Target, an esterase from Advenella (possibly one domain of it): MTDQTLPEHYRPLNRFSSFSDLTGPFYEKVVDGRHIGIGIRVEESHLNKVGVAHGGLIMTVADNAFGDAILNANEEPVSFVTMSLTCEFMSAVHAGDWLEATVDIQRKGKRVVFANCDLRVGDKKVAFATALFSMINTTKA
Starting design, a 90-residue minibinder: MSIDDDMEVRRVSSGEERLYEVTALEGRSRVVVRADNEIEARSMGRSEILLALIAGGLPPDTDLEIFVDPDKPDPLDATVNGVPTVISLN

A model of the two together, with the target as the first chain:
């Protein structure tokens, strides 16, 4: 039985794309005005044939978390594209789990951003992602 | 050759400190990263090496050593073909 209430400090995430609408709903965690991470309740529609969360869903959660972190790290609107994203799957994720993603931006320049992402269910790290993003047409050097 | 074809990860610290040397591209590229385990170290080292090659406009046969300082977000410090070099991310 899944818990339908959101964990403390989570609110619906403003959508970034039609793809996020198809795979969501996604939520953001905000504490005292600071954006902490992204969350999602894993549901039956997110499972692969084996009955665990699809690896593609987990990567989508990570990608949304990276996007949220980069947008919140910039005072002005920015555009960027993924150059590389890798994900290491460490433990299965099941329907009913609350999957959380927390991003740590490792290097941030005007042309390229490198970040990593911890994905957790409770205290358990279930996946680890790293990514490089190319910044597009950033305003004012 | 893909960076993934010959990547190696080796723990280079003892005790509670977790430092890993990640090498790639026939041993020509290397970086030491702090990570919780070899799996994460591989991913982080891969990204550091790719970032330096791309941002620096460097060919894959470059002799590259990257120095990671978590307190120094820009620029990326390296030696490029034996020469101390600062690779700009801007």
């Amino acid at each position: 039985m899944t818990d339908q209430t959101l964990p403390e400090h989570y609110r619906p995430l403003n959508r970034f794309s039609s793809f996020s609408d198809l795979t969501g709903p996604f939520y953001e965690k905000v504490v005292d005005g600071r954006h902490i991470g992204i969350g999602i309740r894993v549901e039956e529609s997110h499972l692969n044939k084996v009955g665990v969360a699809h690896g593609g869903l987990i990567m989508t959660v990570a990608d949304n978390a990276f996007g949220d972190a980069i947008l919140n790290a910039n005072e002005e609107p920015v555009s960027f594209v993924t150059m590389s994203l890798t994900c290491e799957f460490m433990s299965a994720v099941h329907a009913g789990d609350w999957l959380e993603a927390t991003v740590d931006i490792q290097r941030k320049g005007k042309r390229v951003v490198f970040a990593n992402c911890d994905l957790r269910v409770g205290d358990k790290k279930v996946a680890f992602a790293t990514a490089l993003f190319s910044m597009i047409n950033t305003t004012k050097a | 050759m893909s960076i993934d074809d010959d990547m190696e990860v080796r723990r280079v610290s003892s005790g509670e400190e977790r430092l890993y040397e990640v090498t790639a591209l026939e041993g020509r590229s290397r970086v030491v990263v702090r990570a919780d385990n070899e799996i994460e170290a591989r991913s982080m080292g891969r990204s550091e090496i790719l970032l330096a090659l791309i941002a620096g406009g460097l060919p894959p046969d470059t002799d590259l050593e990257i120095f990671v300082d978590p307190d120094k977000p820009d620029p990326l410090d390296a030696t490029v073909n034996g020469v101390p070099t600062v690779i700009s991310l801007n």

The site lies mostly on the target's strands. Its greasy part is formed by M83, I105, V112, F114, F128 and L132, with M90 on a neighbouring loop. Polar residues S84, T86, Q106, N116 and T130 are interspersed among them. Charge is mixed: R107, K108 and K125 on the strands and K110 and R111 on a loop are basic, while E88 and D118 are acidic.

The starting binder covered this surface mainly with helix 1. D36, just before the helix, and E40 both formed salt bridges with K125, although E40 also sat near the like-charged D118. I39 lay against E88, S43 hydrogen-bonded to E88, and M44 rested on F128. Further along, R46 hydrogen-bonded to S84, E48 paired with R107, L51 filled a pocket lined by R107, V112 and L132, and I54 touched M83. The binder's last strand and tail ran beside K110 and R111, held largely by backbone hydrogen bonds.

All structures, and all effects on binding, were calculated by a model; nothing here was measured in a laboratory.

## S88W

The swap replaced a small serine on strand 6 of the binder with tryptophan. S88 had met the target through its backbone, which hydrogen-bonded to R111. The mutant was predicted to be severely damaging, and the incumbent was kept. The model could not settle on a dependable placement for the altered complex, so no new contacts can be read. Tryptophan's much greater bulk was probably hard to fit at a position that had worked through its backbone.

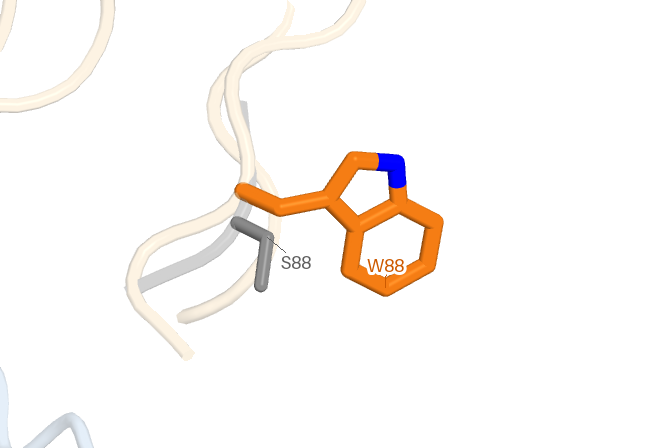
Close-up of S88W, with the old side chain in gray and the new one in orange; no target residue (blue) lies close enough to be drawn. The close-ups each come from a single predicted structure, whose polar contacts are dashed; the text counts only contacts that most of the models share.

## R46M and L89Y

Two swaps were made together. On helix 1, R46 had hydrogen-bonded to S84. In the tail, L89 had lain against R107 while its backbone bonded to the backbones of K110 and R111. Predicted affinity fell sharply, and the incumbent remained in place. No reliable pose emerged. Methionine cannot replace arginine's hydrogen bond, which may have contributed, but the pair leaves the blame unassigned.

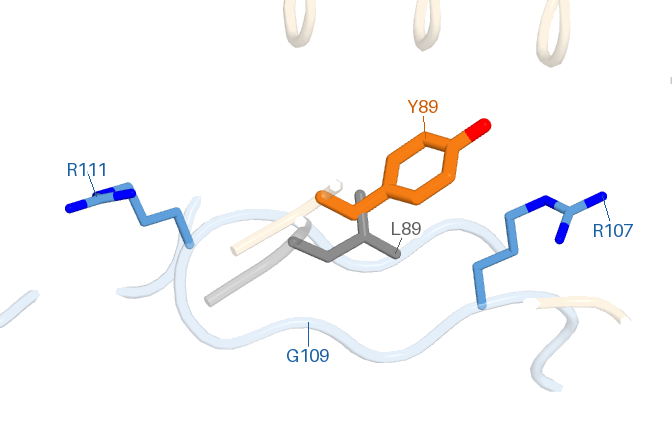
Close-up of L89Y near target residues R107, G109 and R111.

## L51Q

L51, in the middle of helix 1, had packed against R107, V112 and L132. The swap to glutamine kept a side chain of moderate length but made its end polar. This mutant was expected to be a much weaker binder, so the incumbent stood. Its pose was too uncertain to interpret contact by contact. The likely reason is that a polar amide is a poor match for the greasy surface of V112 and L132.

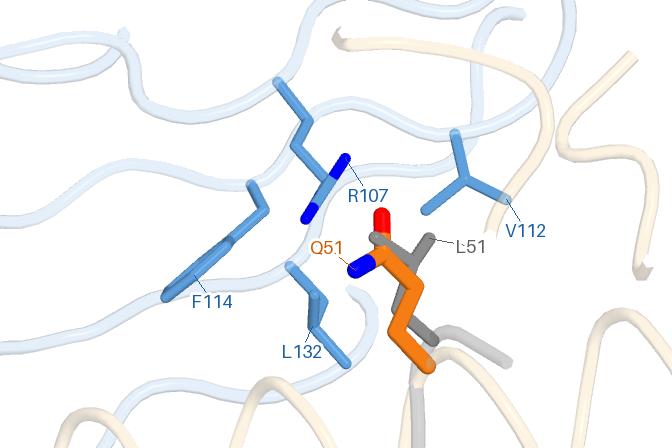
Close-up of L51Q beside target residues R107, V112, F114 and L132.

## M44Q

M44 sat one helical turn past E40 and rested on F128. Here, too, glutamine was the replacement. The mutant ranked worse by prediction, though not drastically, and was not carried forward. Q44 still touched F128, so the contact itself survived. Its quality may have suffered, since a polar amide generally suits an aromatic ring less well than methionine's greasy, flexible side chain does.

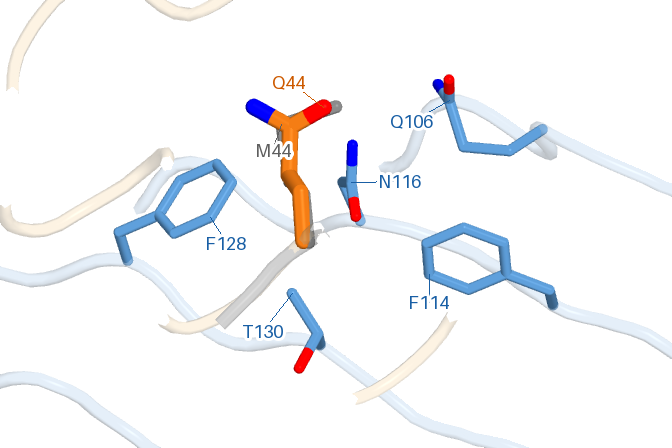
Close-up of M44Q, with target residues Q106, F114, N116, F128 and T130.

## S47A

S47 faced the target from helix 1, touching F114 and hydrogen-bonding to T130. Alanine removed only the hydroxyl group. The swap was predicted to be advantageous, and the mutant became the new incumbent. A47 kept the contact with F114 but gave up the bond to T130. A plausible reading is that shedding a polar group beside an aromatic ring was worth more than the hydrogen bond it had provided.

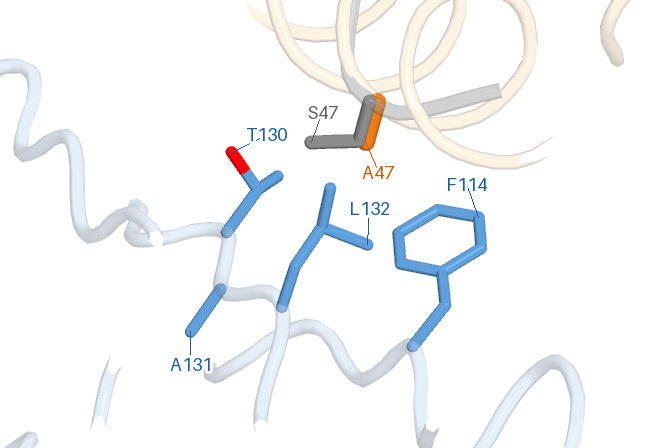
Close-up of S47A, showing target residues F114, T130, A131 and L132.

## A47G

The same position was then trimmed again, from alanine to glycine. A47 had touched F114 with its single methyl group. The mutant was predicted to be tolerated, neither clearly better nor worse, and the incumbent was retained. G47 only grazed F114 and L132, and the hydrogen bond between the binder's S43 and T130 disappeared. The alanine methyl therefore seems to have added little by itself, which is consistent with the loss of the serine hydroxyl having been the more important change.

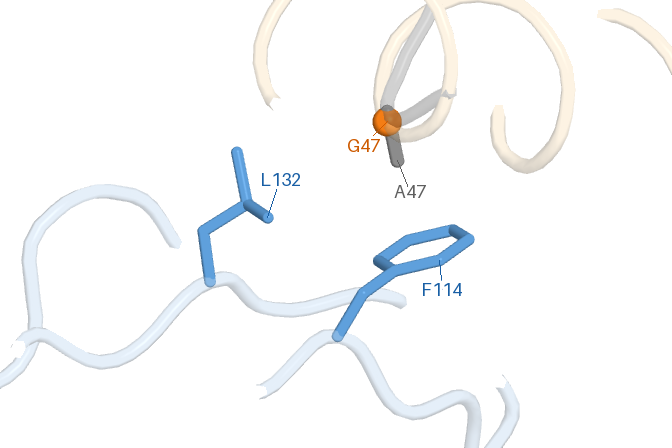
Close-up of A47G near target residues F114 and L132.

## L51Q with A47 in place

Glutamine was tried again at position 51, now beside A47. In this incumbent, L51 packed against R107, V112 and F114. The swap was again predicted to be very harmful, and the incumbent was unchanged. As before, the complex had no trustworthy pose. The repeated result strengthens the inference that this spot needs a greasy side chain, whichever small residue occupies position 47.

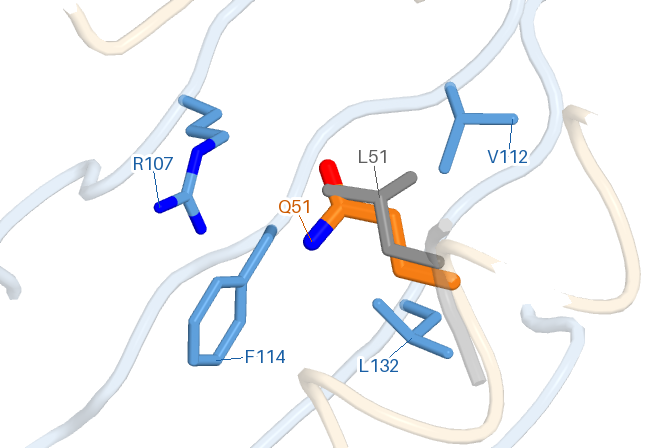
Close-up of L51Q in the A47 background, with target residues R107, V112, F114 and L132.

## E48Q and L51M

This mutant combined two swaps on helix 1. E48 had packed on R107 and F114 and formed a salt bridge with R107; L51 had packed on R107, V112 and F114. Predicted affinity dropped heavily, leaving the incumbent as it was. M51 kept all of its predecessor's contacts and added L132, whereas Q48 held on to F114 alone. Losing both the charge pairing and the packing at R107 is the likelier cause, though the two swaps were not separated.

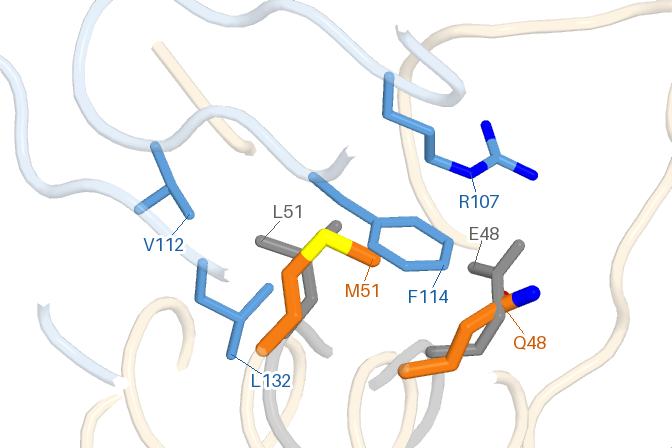
Close-up of L51M and E48Q, with target residues R107, V112, F114 and L132.

## D36E and E40T

Both swaps fell where the binder meets K125. D36 had formed a salt bridge with it. E40 had formed another, while also touching M90 and F128 and sitting near the like-charged D118. The pair was predicted to be harmless, with no real change in rank, and was not adopted. E36 preserved its salt bridge; T40 kept only F128. Meanwhile the binder's M44 reached Q106, F114 and N116. Those added contacts may have offset what was lost at position 40.

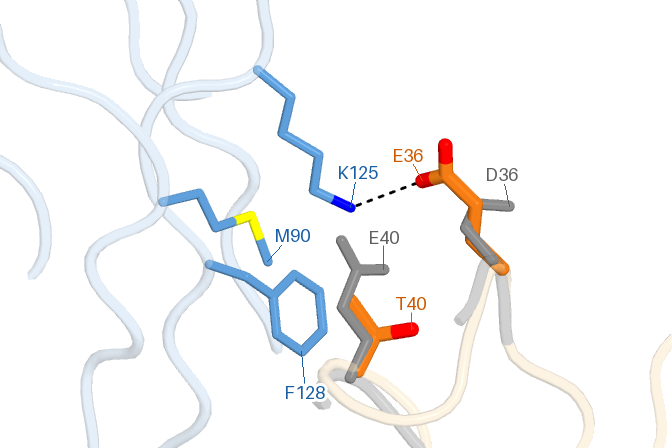
Close-up of E40T and D36E around target residues M90, K125 and F128.

## E48Y and P73M

One swap lay on helix 1 and the other in a loop. E48 had packed on R107 and F114 and paired with R107 by charge; P73 had offered a backbone hydrogen bond to R107. The mutant ranked better by prediction and became the incumbent. Y48 kept the packing on both residues without the salt bridge. M73 packed on I105 and R107, and its backbone bonded to that of K108. M44 also gained contact with Q106, F114 and N116. Broader packing is a reasonable explanation, but the credit cannot be divided between the swaps.

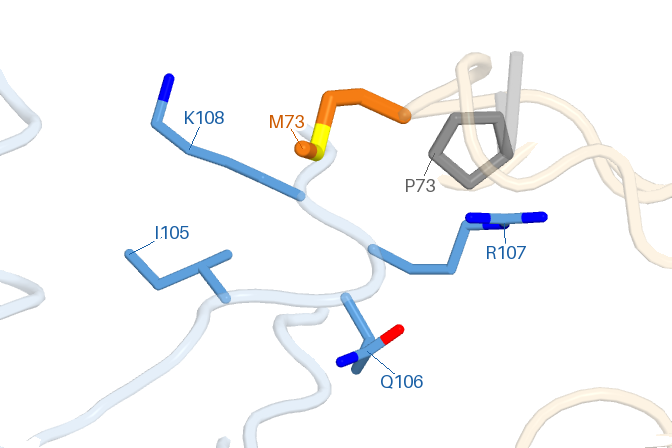
Close-up of P73M, with the old binder laid onto the new pose, near target residues I105, Q106, R107 and K108.

## M44E and A55V

By now M44 packed on Q106, F114, N116 and F128. A55, near the end of helix 1, made a backbone hydrogen bond to R111. Glutamate and valine took their places. The result was expected to be a far weaker binder, and the incumbent was kept. E44 hydrogen-bonded to N116 and still touched F128, but lost Q106 and F114; V55 packed on V112 without the bond to R111. Placing a charge among aromatic rings probably hurt, although the valine may share the blame.

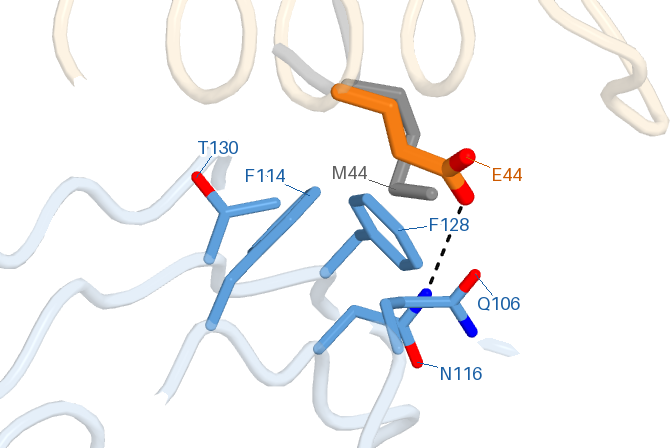
Close-up of M44E, with target residues Q106, F114, N116, F128 and T130.

## E40K

This single swap reversed the charge at position 40, where glutamate had bridged to K125, touched M90 and F128, and sat near D118. Lysine was predicted to be strongly damaging, so the incumbent stayed. K40 did form a salt bridge with D118 and kept F128, but it now crowded the like-charged K125 and lost M90. M44 also lost Q106, F114 and N116. Repulsion from K125, together with the weaker packing, plausibly outweighed the new salt bridge.

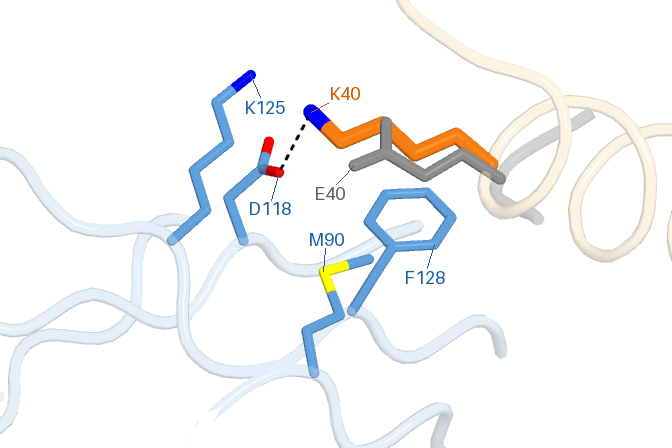
Close-up of E40K among target residues M90, D118, K125 and F128.

## S43N and Y48K

S43 had rested against F128, and Y48 had packed on R107 and F114. Asparagine and lysine replaced them together. The mutant ranked far worse by prediction and was set aside. The model offered no steady arrangement from which to read contacts. Lysine's positive charge near R107 is a likely source of trouble, but the asparagine was never tested separately.

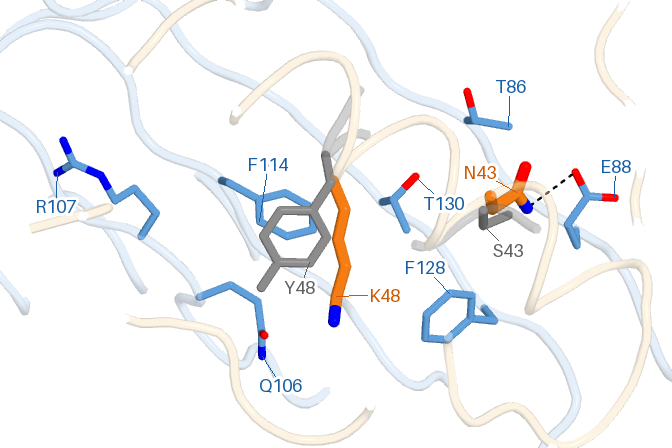
Close-up of S43N and Y48K, with target residues T86, E88, Q106, R107, F114, F128 and T130.

## Y48K and L50S

The lysine swap returned with a different partner. Y48 had the same packing on R107 and F114, while L50 made only glancing contact with S84 and L132. Once more the predicted loss was large, and the incumbent held its place. The pose was again unreliable. Because L50 had contributed so little contact, like charge at position 48 is the more natural suspect, without being proven.

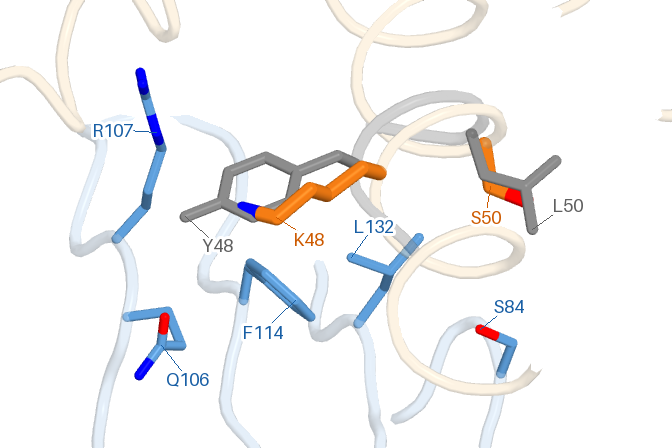
Close-up of Y48K and L50S near target residues S84, Q106, R107, F114 and L132.

## S43Q

S43 was tested alone, with the longer glutamine replacing a serine that rested on F128. The swap was predicted to be harmful to a moderate degree, and the incumbent was not replaced. Q43 still packed on F128, but the binder's I39 lost its contact with M90. The extra length may have disturbed the neighbouring fit.

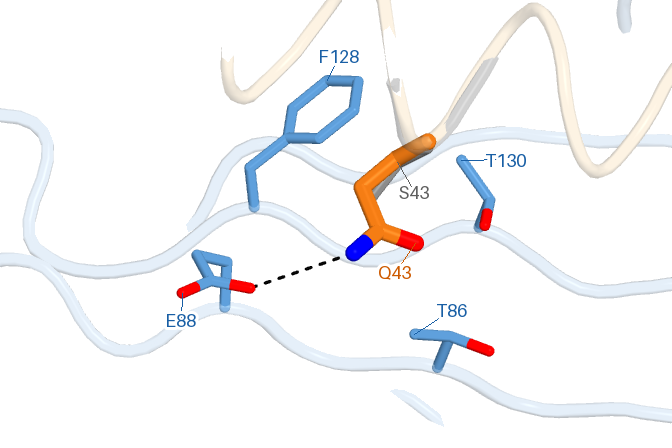
Close-up of S43Q, with target residues T86, E88, F128 and T130.

## S88V

Position 88 was revisited with valine, smaller than tryptophan but still larger and greasier than serine. S88 had continued to make its backbone hydrogen bond to R111. Predicted affinity fell by a wide margin, and the incumbent was kept. V88 retained that very bond; the one recorded loss was the contact between the binder's L51 and L132. These contacts do not fully explain so large a drop.

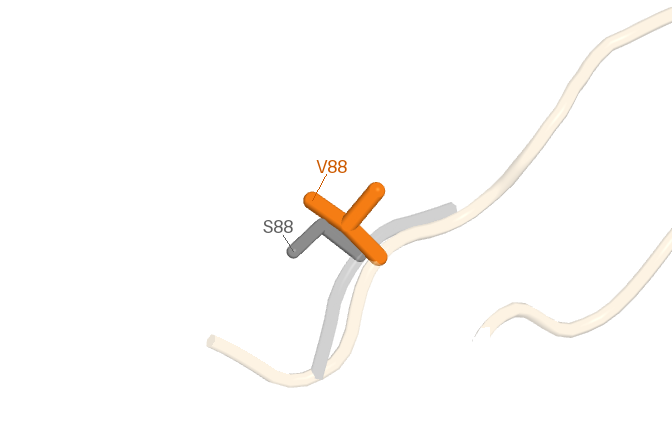
Close-up of S88V; no target residue lies close enough to be drawn.

## D74Y

D74, in the loop before strand 5, had only skimmed R107 and K108. Tyrosine brought an aromatic ring and removed the negative charge. The mutant was expected to be a weaker binder, by a clear but not extreme amount, and was not adopted. Y74 skimmed the same two residues, so the contacts give no explanation. The ring's bulk may simply have suited the loop poorly.

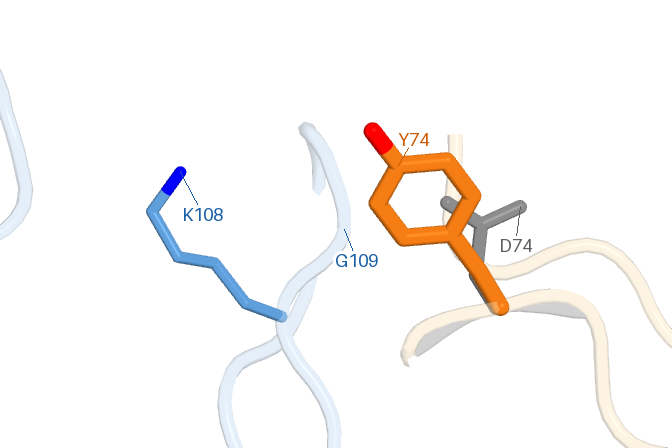
Close-up of D74Y beside target residues K108 and G109.

## P75T

P75, at the start of strand 5, had made no lasting contact with the target. Threonine took its place. The swap was predicted to be helpful, and the mutant became the incumbent. T75 formed a backbone hydrogen bond to R107, and the binder's Y48 gained a hydrogen bond to Q106. Proline's backbone has less capacity for hydrogen bonding than threonine's, which probably accounts for the new bond at position 75.

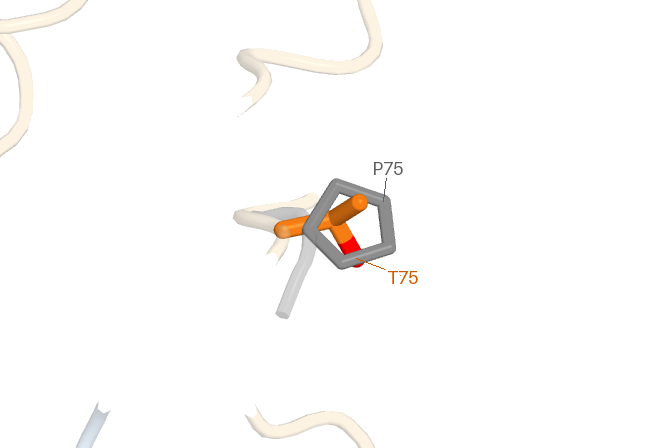
Close-up of P75T; no target residue lies close enough to be drawn.

## D74N

Asparagine replaced D74, which now grazed K108 and G109. It is similar in size to aspartate but uncharged. The swap was predicted to be tolerated, with no meaningful change, and the incumbent stayed. N74 grazed the same two residues. The negative charge at this position therefore appears to matter little.

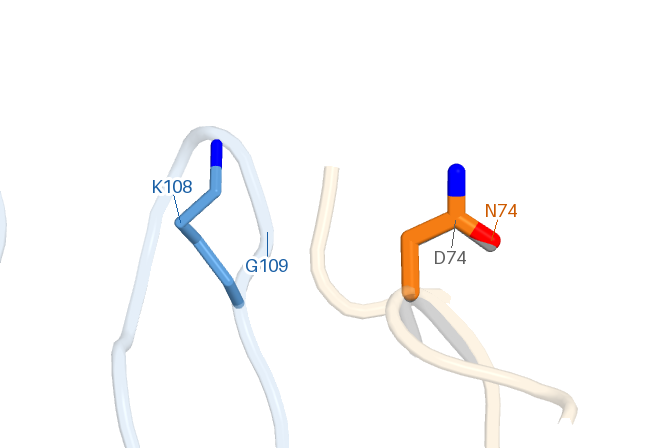
Close-up of D74N beside target residues K108 and G109.

## Overall best design

The best design overall was the P75T mutant, which carried S47A, E48Y, P73M and P75T. It was predicted to be a far stronger binder than the starting design, with a confidently modelled interface.

Final design: MSIDDDMEVRRVSSGEERLYEVTALEGRSRVVVRADNEIEARSMGRAYILLALIAGGLPPDTDLEIFVDPDKMDTLDATVNGVPTVISLN

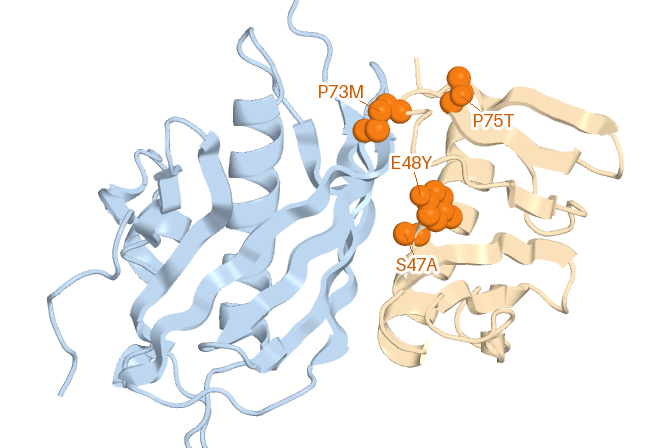
The whole final complex, with the target in pale blue, the binder in pale orange and the side chains that differ from the start as orange spheres.

## What this target wants from a binder

The predictions favor a greasy helix face with acidic residues at one end. Position 51 carries the centre, against R107, V112, F114 and L132. Leucine served there and glutamine failed twice; methionine kept the contacts but was tested only alongside another swap. Position 44 favors methionine, which reaches F114 and F128. Glutamine was worse there, and glutamate did badly in a paired test.

Near K125, the predictions favor negative charge. Aspartate at position 36 and glutamate at position 40 both supplied it. Glutamate at 36 with threonine at 40 was tolerated as a pair, so the second salt bridge may be dispensable, but lysine at 40 should be avoided.

Position 47 favors a small side chain without a hydroxyl: alanine beat serine, and glycine matched alanine. Position 43 favors serine over the longer glutamine. At position 48, tyrosine can lie across R107 and F114 and, in the final design, bond to Q106. Its benefit arrived together with methionine at 73, so their shares are unknown. Lysine there looks unwise beside R107, although it was always tested with a partner.

Along the target's R107 to R111 stretch, backbone hydrogen bonds do much of the work. Threonine at 75 added one where proline had none. Serine at 88 is best left alone, since both larger, greasier replacements were predicted to be very harmful. Position 74 accepts aspartate or asparagine, but tyrosine was worse.